The target is the core-binding (CB) domain-containing protein from Geobacillus sp. WSUCF-018B.

Target sequence: MMKNIEKDSLLLSQVIPYFHEWLKTRGMREATLRGYKMDINQFQKWLAARSNGPIFVNEINRQHIEGFVHYLTHERKCKPRTINRKINAMSTFFNFLKKKKIVEENPLEDFERVKVPDSERIYLTKEEIEAIIKSM

Starting minibinder sequence: SGEWAEKRSKFEQVKNLPPPEIAEFFRDVFLQRRAAAGGRGGMTDEQIEARARVLAQQIYDNVDQIAPYFDEQDAIIAAQ

Predicted complex (target, then binder):
């Protein structure tokens, strides 16, 4: 049995390497792994700048997620698609932690994505959509 | 119609996942197809990985256009 103190006390810095190793075992290319690492490290760095002590993974909540999205939107001026990519990376990370029973819930569960304006969209023809579906 | 239903089911399973998880899903699909076709005569592991990654990115980038297309086609089929 995993000890309850270790589970409840796990630091964000301790679990990130396990997530990275898990991604490697899934056969991901190095560029994809770097993208996940960059996105999660940016979140960790943002949290560290707002914390006076260690960051325990089970203490990360919806307000932290909302604060990070606000930061990306208003301070970093990230495009909506970029913000949504980072949200998705964090959701994948917390789902991993939930599967490992390290957290009880994913704080991004049902978190609403940022609306992407039409000017950022790449429109596909019907034939292009059908080609993607055929490949599935 | 069975093939279409299968593709719709795969889309529903992956449409809310990020690209690495979609790629993992389709890597497994392609590995199973290769095994069913008698093994080593199909794509290499590297080719399977590359194909799964391209497809994952295509799905991820275009969920909002693919989903209505499935819904429209299902409605057409149901009306027949």
């Amino acid at each position: 049995m995993m000890k309850n103190i270790e589970k409840d006390s796990l630091l964000l810095s301790q679990v990130i390497p396990y997530f990275h190793e898990w991604l490697k075992t899934r056969g991901m290319r190095e560029a994809t792994l770097r993208g996940y690492k960059m996105d999660i490290n940016q979140f960790q760095k943002w949290l560290a700048a707002r914390s006076n002590g260690p960051i325990f993974v089970n203490e990360i909540n919806r307000q932290h997620i909302e604060g990070f999205v606000h930061y990306l939107t208003h301070e970093r001026k990230c495009k909506p698609r970029t913000i949504n990519r980072k949200i998705n990376a964090m959701s994948t990370f917390f789902n991993f932690l939930k599967k490992k029973k390290i957290v009880e819930e994913n704080p991004l569960e049902d978190f609403e994505r940022v609306k992407v304006p039409d000017s950022e969209r790449i429109y596909l023809t019907k034939e292009e959509i059908e080609a993607i579906i055929k490949s599935m | 119609s069975g093939e279409w239903a299968e593709k719709r089911s795969k889309f529903e399973q992956v449409k809310n996942l990020p690209p690495p998880e979609i790629a993992e899903f389709f890597r497994d699909v392609f590995l199973q197809r290769r095994a069913a076709a008698g093994g080593r005569g199909g794509m290499t592991d590297e080719q399977i990985e590359a194909r799964a990654r391209v497809l994952a990115q295509q799905i991820y980038d275009n969920v909002d256009q693919i989903a209505p297309y499935f819904d429209e086609q299902d409605a057409i089929i149901a009306a027949q």

All structures and binding changes described here are computed by a model, and none has been measured.

Round 1. What does E49K do to the starting design, which serves as the first template (the best design so far)? E49 sits in the binder's helix 3 and rests against G27 of the target. The substitution reverses its charge.

Prediction: The substitution is predicted to be tolerated, and the template stays as it is. K49 finds no lasting partner on the target. The original contact with G27 probably contributes little in this pose.

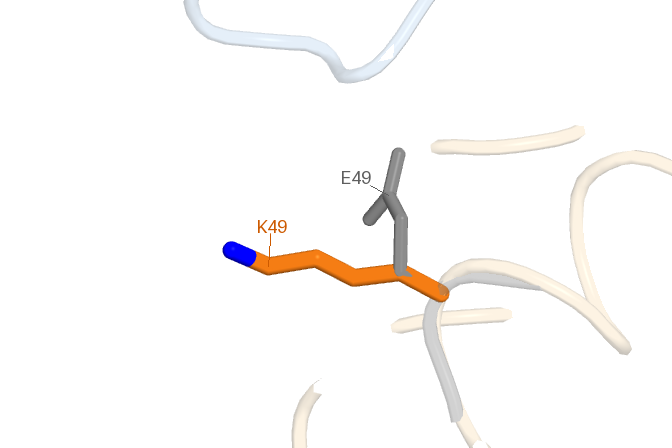
E49K, with no target residue near enough to draw; close-ups show the old side chain in gray, the new one in orange and target residues in blue. Each close-up shows one of several predicted models, with close polar atoms joined by dashes; the discussion ignores those that don't recur across predictions.

Round 2. How do F26W and R33E, both in binder helix 2, affect binding? F26 lies against the target's M136, and R33 donates a hydrogen bond to that residue's backbone.

Prediction: Affinity is expected to stay about the same, so neither substitution is kept. W26 still meets M136, while E33 loses its hold on the target. Elsewhere, the binder's K7 comes against M136 and its R51 hydrogen-bonds to the backbone of target S135, which may offset the loss. Position 26 seems to have room for a larger ring.

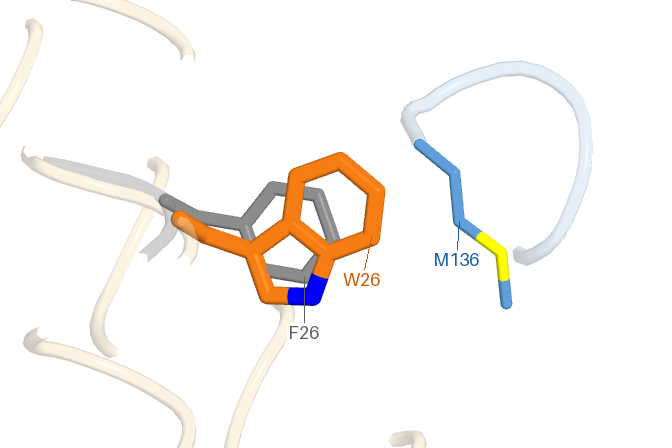
F26W beside target M136.

Round 3. What follows from F70L? The ring of F70, in binder helix 3, makes a hydrophobic contact with the target's I133.

Prediction: The calculation shows no clear preference, and the template keeps F70. L70 reaches I133 as well, which suggests that this contact needs a nonpolar side chain but not necessarily an aromatic one.

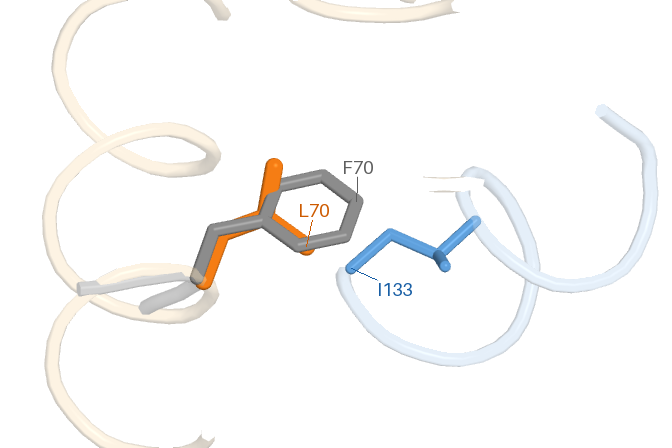
F70L with target I133.

Round 4. What happens when A50E and R53Y enter binder helix 3 together? A50 has no regular contact with the target, and R53 lies close to the target's R29, another positive charge.

Prediction: The pair is predicted to strengthen binding, and both substitutions join the template. The binder settles into a different position. E50 forms a salt bridge with target K45, while Y53 lies against target G35, M38 and D39 and hydrogen-bonds to D39 and R85. The binder's E49 now pairs with target R34, and its Q57 hydrogen-bonds to R85, although some contacts around the start of helix 2 disappear.

Tyrosine suits such a mixed surface because its ring can cover nonpolar atoms while its hydroxyl bonds to charged groups. Relief of the repulsion with R29 and the new salt bridge may also help, and this round cannot divide the credit.

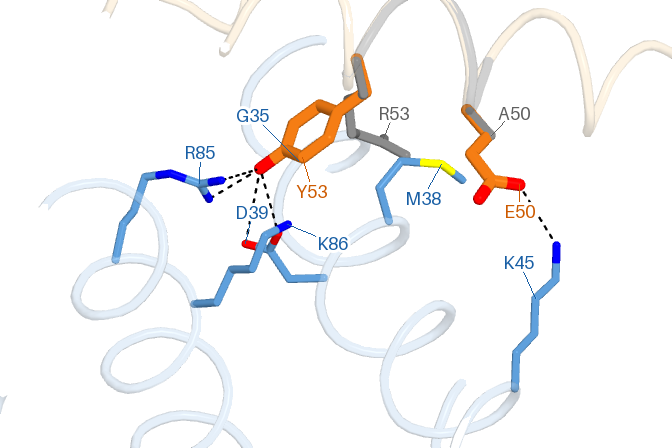
R53Y and A50E among target G35, M38, D39, K45, R85 and K86.

Round 5. How does the template respond to E24M, R27I and Y69A? In binder helix 2, E24 has no consistent partner and R27 is near the like-charged R34 of the target. In helix 3, Y69 spreads across target K126, I129, E130 and I133 and hydrogen-bonds to E130.

Prediction: This variant is predicted to bind worse and is set aside. A69 only grazes I129 and I133, I27 makes no lasting contact, and M24 meets target R26. The binder also moves, breaking its E49 and E50 salt bridges to target R34 and K45, though E50 picks up R29. Removal of the broad tyrosine contact is a plausible cause, but it is not tested alone.

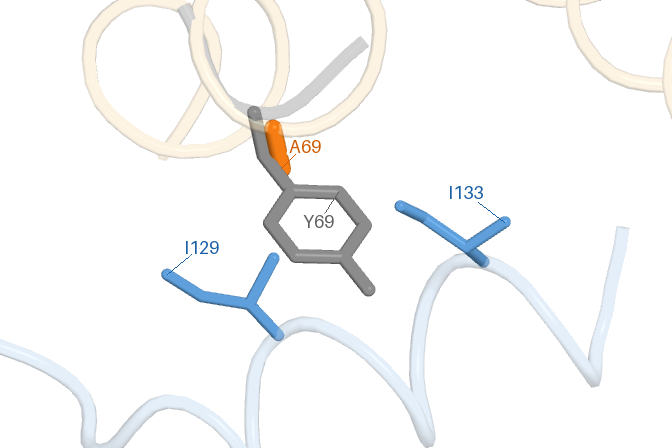
Y69A opposite target I129 and I133.

Round 6. What is the effect of Q57E? Q57, in binder helix 3, hydrogen-bonds to the target's R85. Glutamate has nearly the same shape but carries a negative charge.

Prediction: The substitution is expected to enhance affinity greatly, and it is carried forward. E57 forms salt bridges with target R76, R85 and K86. It also lies near the target's acidic D39, but attraction to the basic cluster apparently outweighs that repulsion. Because side-chain size hardly changes, charge complementarity is the likely explanation.

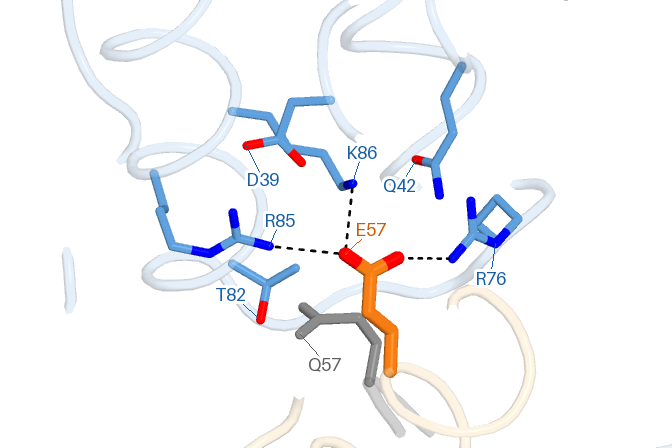
Q57E surrounded by target D39, Q42, R76, T82, R85 and K86.

Round 7. What comes of K10Q, which removes a positive charge from binder helix 1? K10 only brushes the target's M136.

Prediction: The calculation disfavors it, and K10 stays. Q10 makes an equally faint contact, so the direct interaction does not explain the result. The binder's K7, F11 and L55 lose packing against target K134, M136 and S135, respectively, even as backbone hydrogen bonds appear nearby. The effect may be indirect, through the way the binder holds this end of the target.

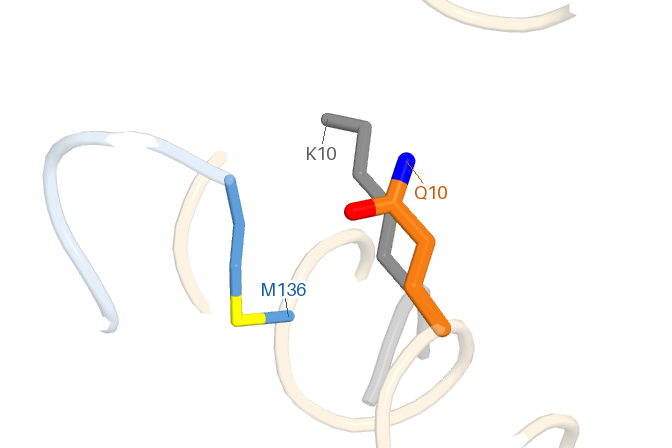
K10Q near target M136.

Round 8. And if K10Q is combined with I66L? Binder K10 is at the fringe of target M136, while I66, in helix 3, nestles against target I132 and I133.

Prediction: Together they are predicted to weaken binding, and both are dropped. L66 keeps the contacts with I132 and I133, and Q10 remains marginal. The binder's K7, F11 and L55 lose the same packing as in round 7. K10Q could therefore account for the decline, with no sign that leucine rescues it.

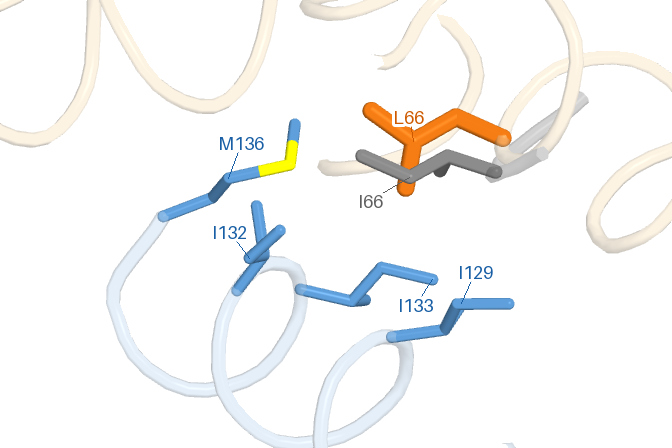
I66L with target I129, I132, I133 and M136.

Round 9. How does the design fare with E24M and Y60E? In the current template, E24 of binder helix 2 forms a salt bridge with target R34. Y60 of helix 3 lies along target R81 and hydrogen-bonds to it.

Prediction: The combination is predicted to be severely damaging, so the template is unchanged. M24 scarcely reaches R34, and E60 trades the tyrosine's contacts for a salt bridge with R81. An aromatic ring can shield much of an arginine side chain from water, and an exposed ion pair may be a poor replacement. The lost bridge at position 24 could contribute too. Either way, placing an acid beside a basic residue does not guarantee a predicted gain.

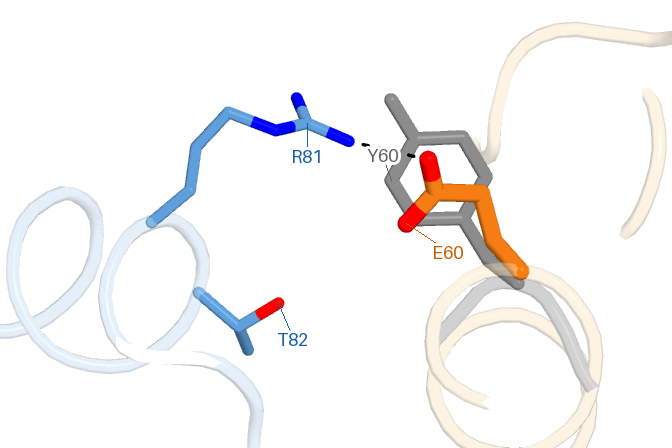
Y60E next to target R81 and T82.

Round 10. What do F26Y, V54L and Q65E do together? F26 in binder helix 2 contacts target M136. In helix 3, V54 lightly touches target Q42 and R76, while Q65 rests on target Y123 and L124 and hydrogen-bonds to the L124 backbone.

Prediction: The set is predicted to be advantageous and becomes the new template. Y26 and L54 make much the same contacts as their predecessors. E65 preserves the interactions with Y123 and L124 and adds a salt bridge to target K79. That added charge pair is the most visible explanation, although none of the substitutions is isolated.

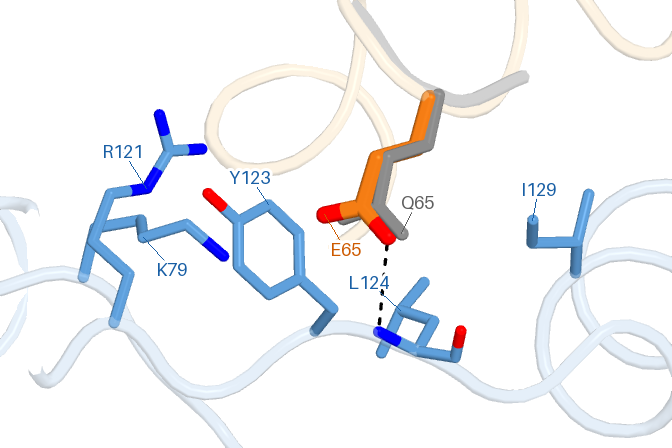
Q65E with target K79, R121, Y123, L124 and I129.

Round 11. What happens with E57Q and Y69F, both in binder helix 3? E57 is paired with target R76, R85 and K86. Y69 covers target K126, I129, E130 and I133, with its hydroxyl bonded to E130.

Prediction: Affinity is expected to fall sharply, and neither substitution is adopted. Q57 touches target T82 and hydrogen-bonds to R85 and K86, but the salt bridges are gone. F69 keeps the ring contacts and loses the hydrogen bond. Since E57Q reverses round 6, the missing charge probably explains much of the drop, leaving the value of the Y69 hydroxyl uncertain.

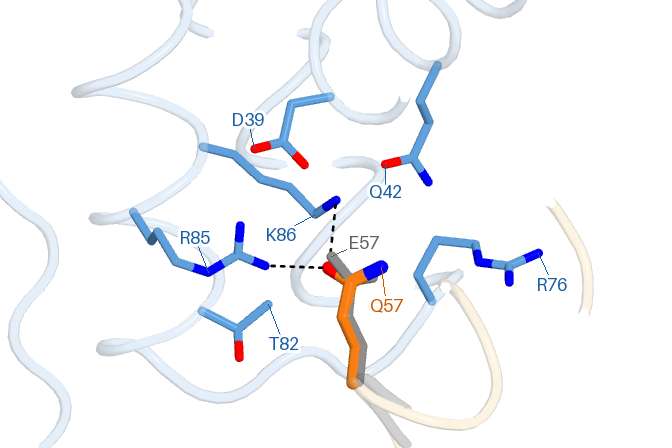
E57Q amid target D39, Q42, R76, T82, R85 and K86.

Round 12. What does Y53T do on its own? Y53, in binder helix 3, lies over target G35 and M38 and hydrogen-bonds to D39 and R85.

Prediction: The calculation strongly disfavors threonine, so Y53 remains. T53 makes only a glancing contact with M38. It has a hydroxyl too, but is apparently too short to bring it to D39 and R85 or to cover the surface opened up by the target's glycine. This single substitution supports an important role for the tyrosine introduced in round 4.

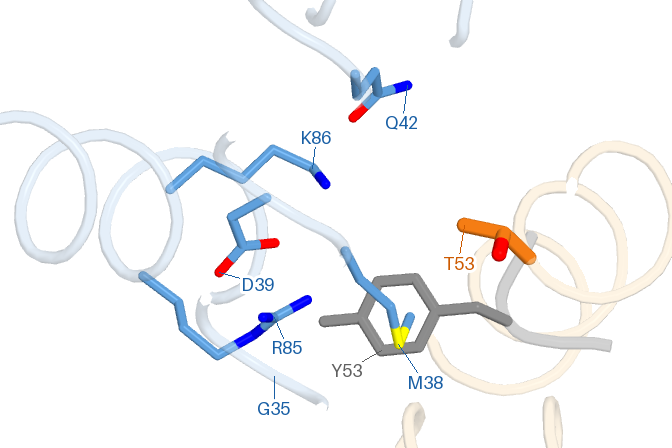
Y53T facing target G35, M38, D39, Q42, R85 and K86.

Round 13. How do K10Q, A23E and V63R change matters? They lie in binder helices 1, 2 and 3, respectively, and none of the original residues holds a regular target contact in this template.

Prediction: They are predicted to weaken binding and are not retained. Q10 skims target M136, E23 skims target R34, and R63 finds no partner. The binder's W4 loses contact with target I133, and its Y69 with K126. These changes offer no clear explanation, though K10Q was also present in the predicted declines of rounds 7 and 8.

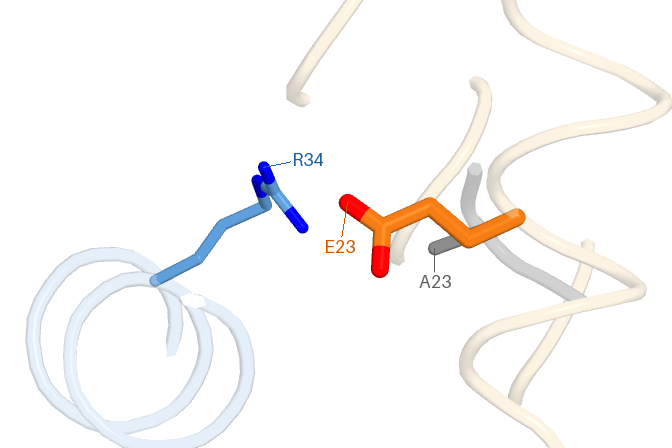
A23E near target R34.

Round 14. What about A23E with I66L? A23 in binder helix 2 has no lasting target contact, whereas I66 in helix 3 sits against target I132 and I133.

Prediction: The pair is predicted to be tolerated, with no clear gain, and the template stands. E23 forms a salt bridge with target R34, and L66 maintains the hydrophobic contacts. Unless the effects cancel, either aliphatic side chain seems to fit position 66, and a bridge to R34 from position 23 adds little.

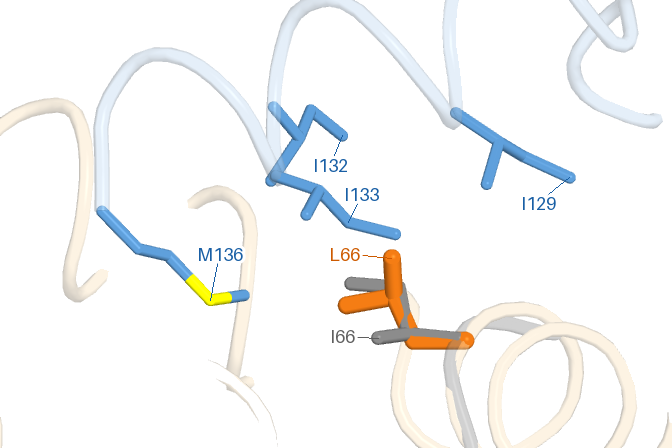
I66L against target I129, I132, I133 and M136.

Round 15. What results from E57S and E65M in binder helix 3? E57 engages target R76, R85 and K86. E65 pairs with target K79, contacts Y123 and L124, and hydrogen-bonds to the L124 backbone.

Prediction: This design is predicted to bind far worse and is discarded. S57 loses touch with the target, while M65 keeps the packing but neither polar interaction. The binder changes position, and its E50 separates from target K45. The loss of charge at 57 fits rounds 6 and 11, and the share due to M65 is unknown.

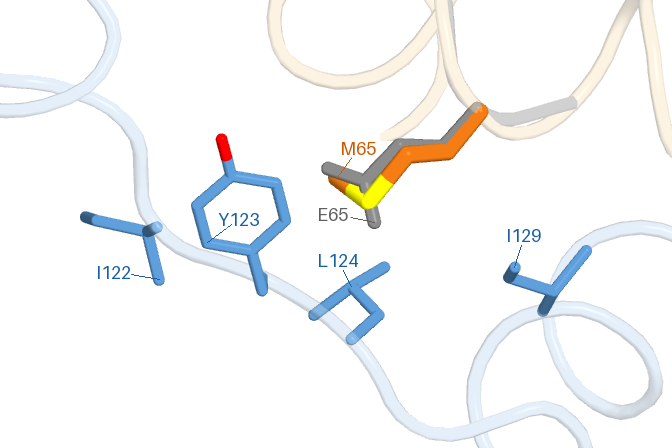
E65M alongside target I122, Y123, L124 and I129.

Round 16. How does R27Y affect the design? R27, in binder helix 2, lies near the target's R34, placing positive charges close together.

Prediction: The substitution is expected to reduce affinity, so R27 stays. Y27 makes no persistent target contact, while the binder's E49 gains a salt bridge to target K37 and a contact with M38. The contacts do not explain the decline. Arginine may support the binder's own structure, which would also fit round 5, but that is only an inference.

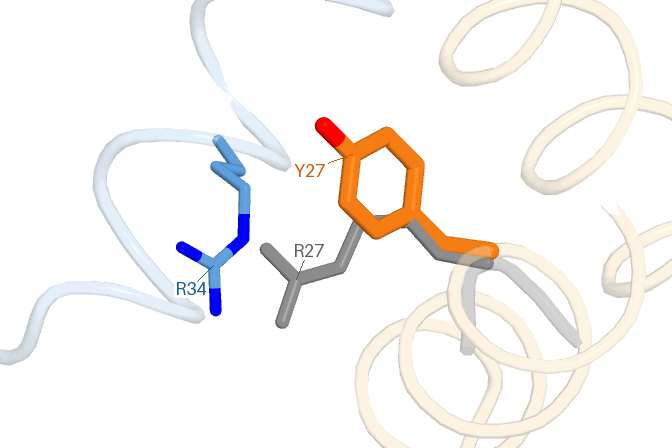
R27Y near target R34.

The best design overall is the template from round 10. It carries F26Y, A50E, R53Y, V54L, Q57E and Q65E, and is predicted to bind far better than the starting design, with a confidently modelled interface.

Final sequence: SGEWAEKRSKFEQVKNLPPPEIAEFYRDVFLQRRAAAGGRGGMTDEQIEERAYLLAEQIYDNVDEIAPYFDEQDAIIAAQ

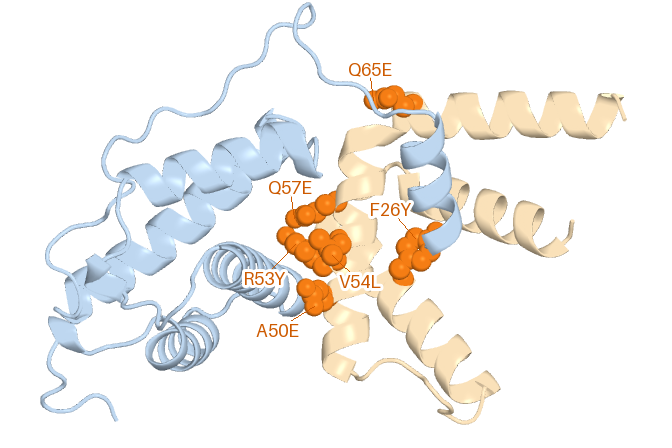
The whole final complex, with the target in pale blue, the binder in pale orange and the side chains that differ from the start as orange spheres.

For this target, the predictions favor a binder whose helix 3 combines well-placed acids with large aromatic side chains. The clearest preferences are glutamate at binder position 57, facing target R76, R85 and K86, and tyrosine at 53, covering target G35 and M38 and bonding to D39 and R85. Glutamates at 50 and 65, opposite target K45 and K79, are favored as parts of combinations. Tyrosines at 60 and 69, against target R81 and the surface from K126 to I133, look worth keeping, though neither is tested alone.

The target's I132, I133 and M136 call for nonpolar partners, with some freedom in the models: an aromatic ring at binder position 26, isoleucine or leucine at 66, and phenylalanine or leucine at 70.

The predictions argue against neutralizing binder position 57, shortening Y53, or introducing K10Q or R27Y, even though those last positions make little favorable contact. They also caution against giving up a broad ring contact for a salt bridge, or assuming that every new charge pair or relieved repulsion will help.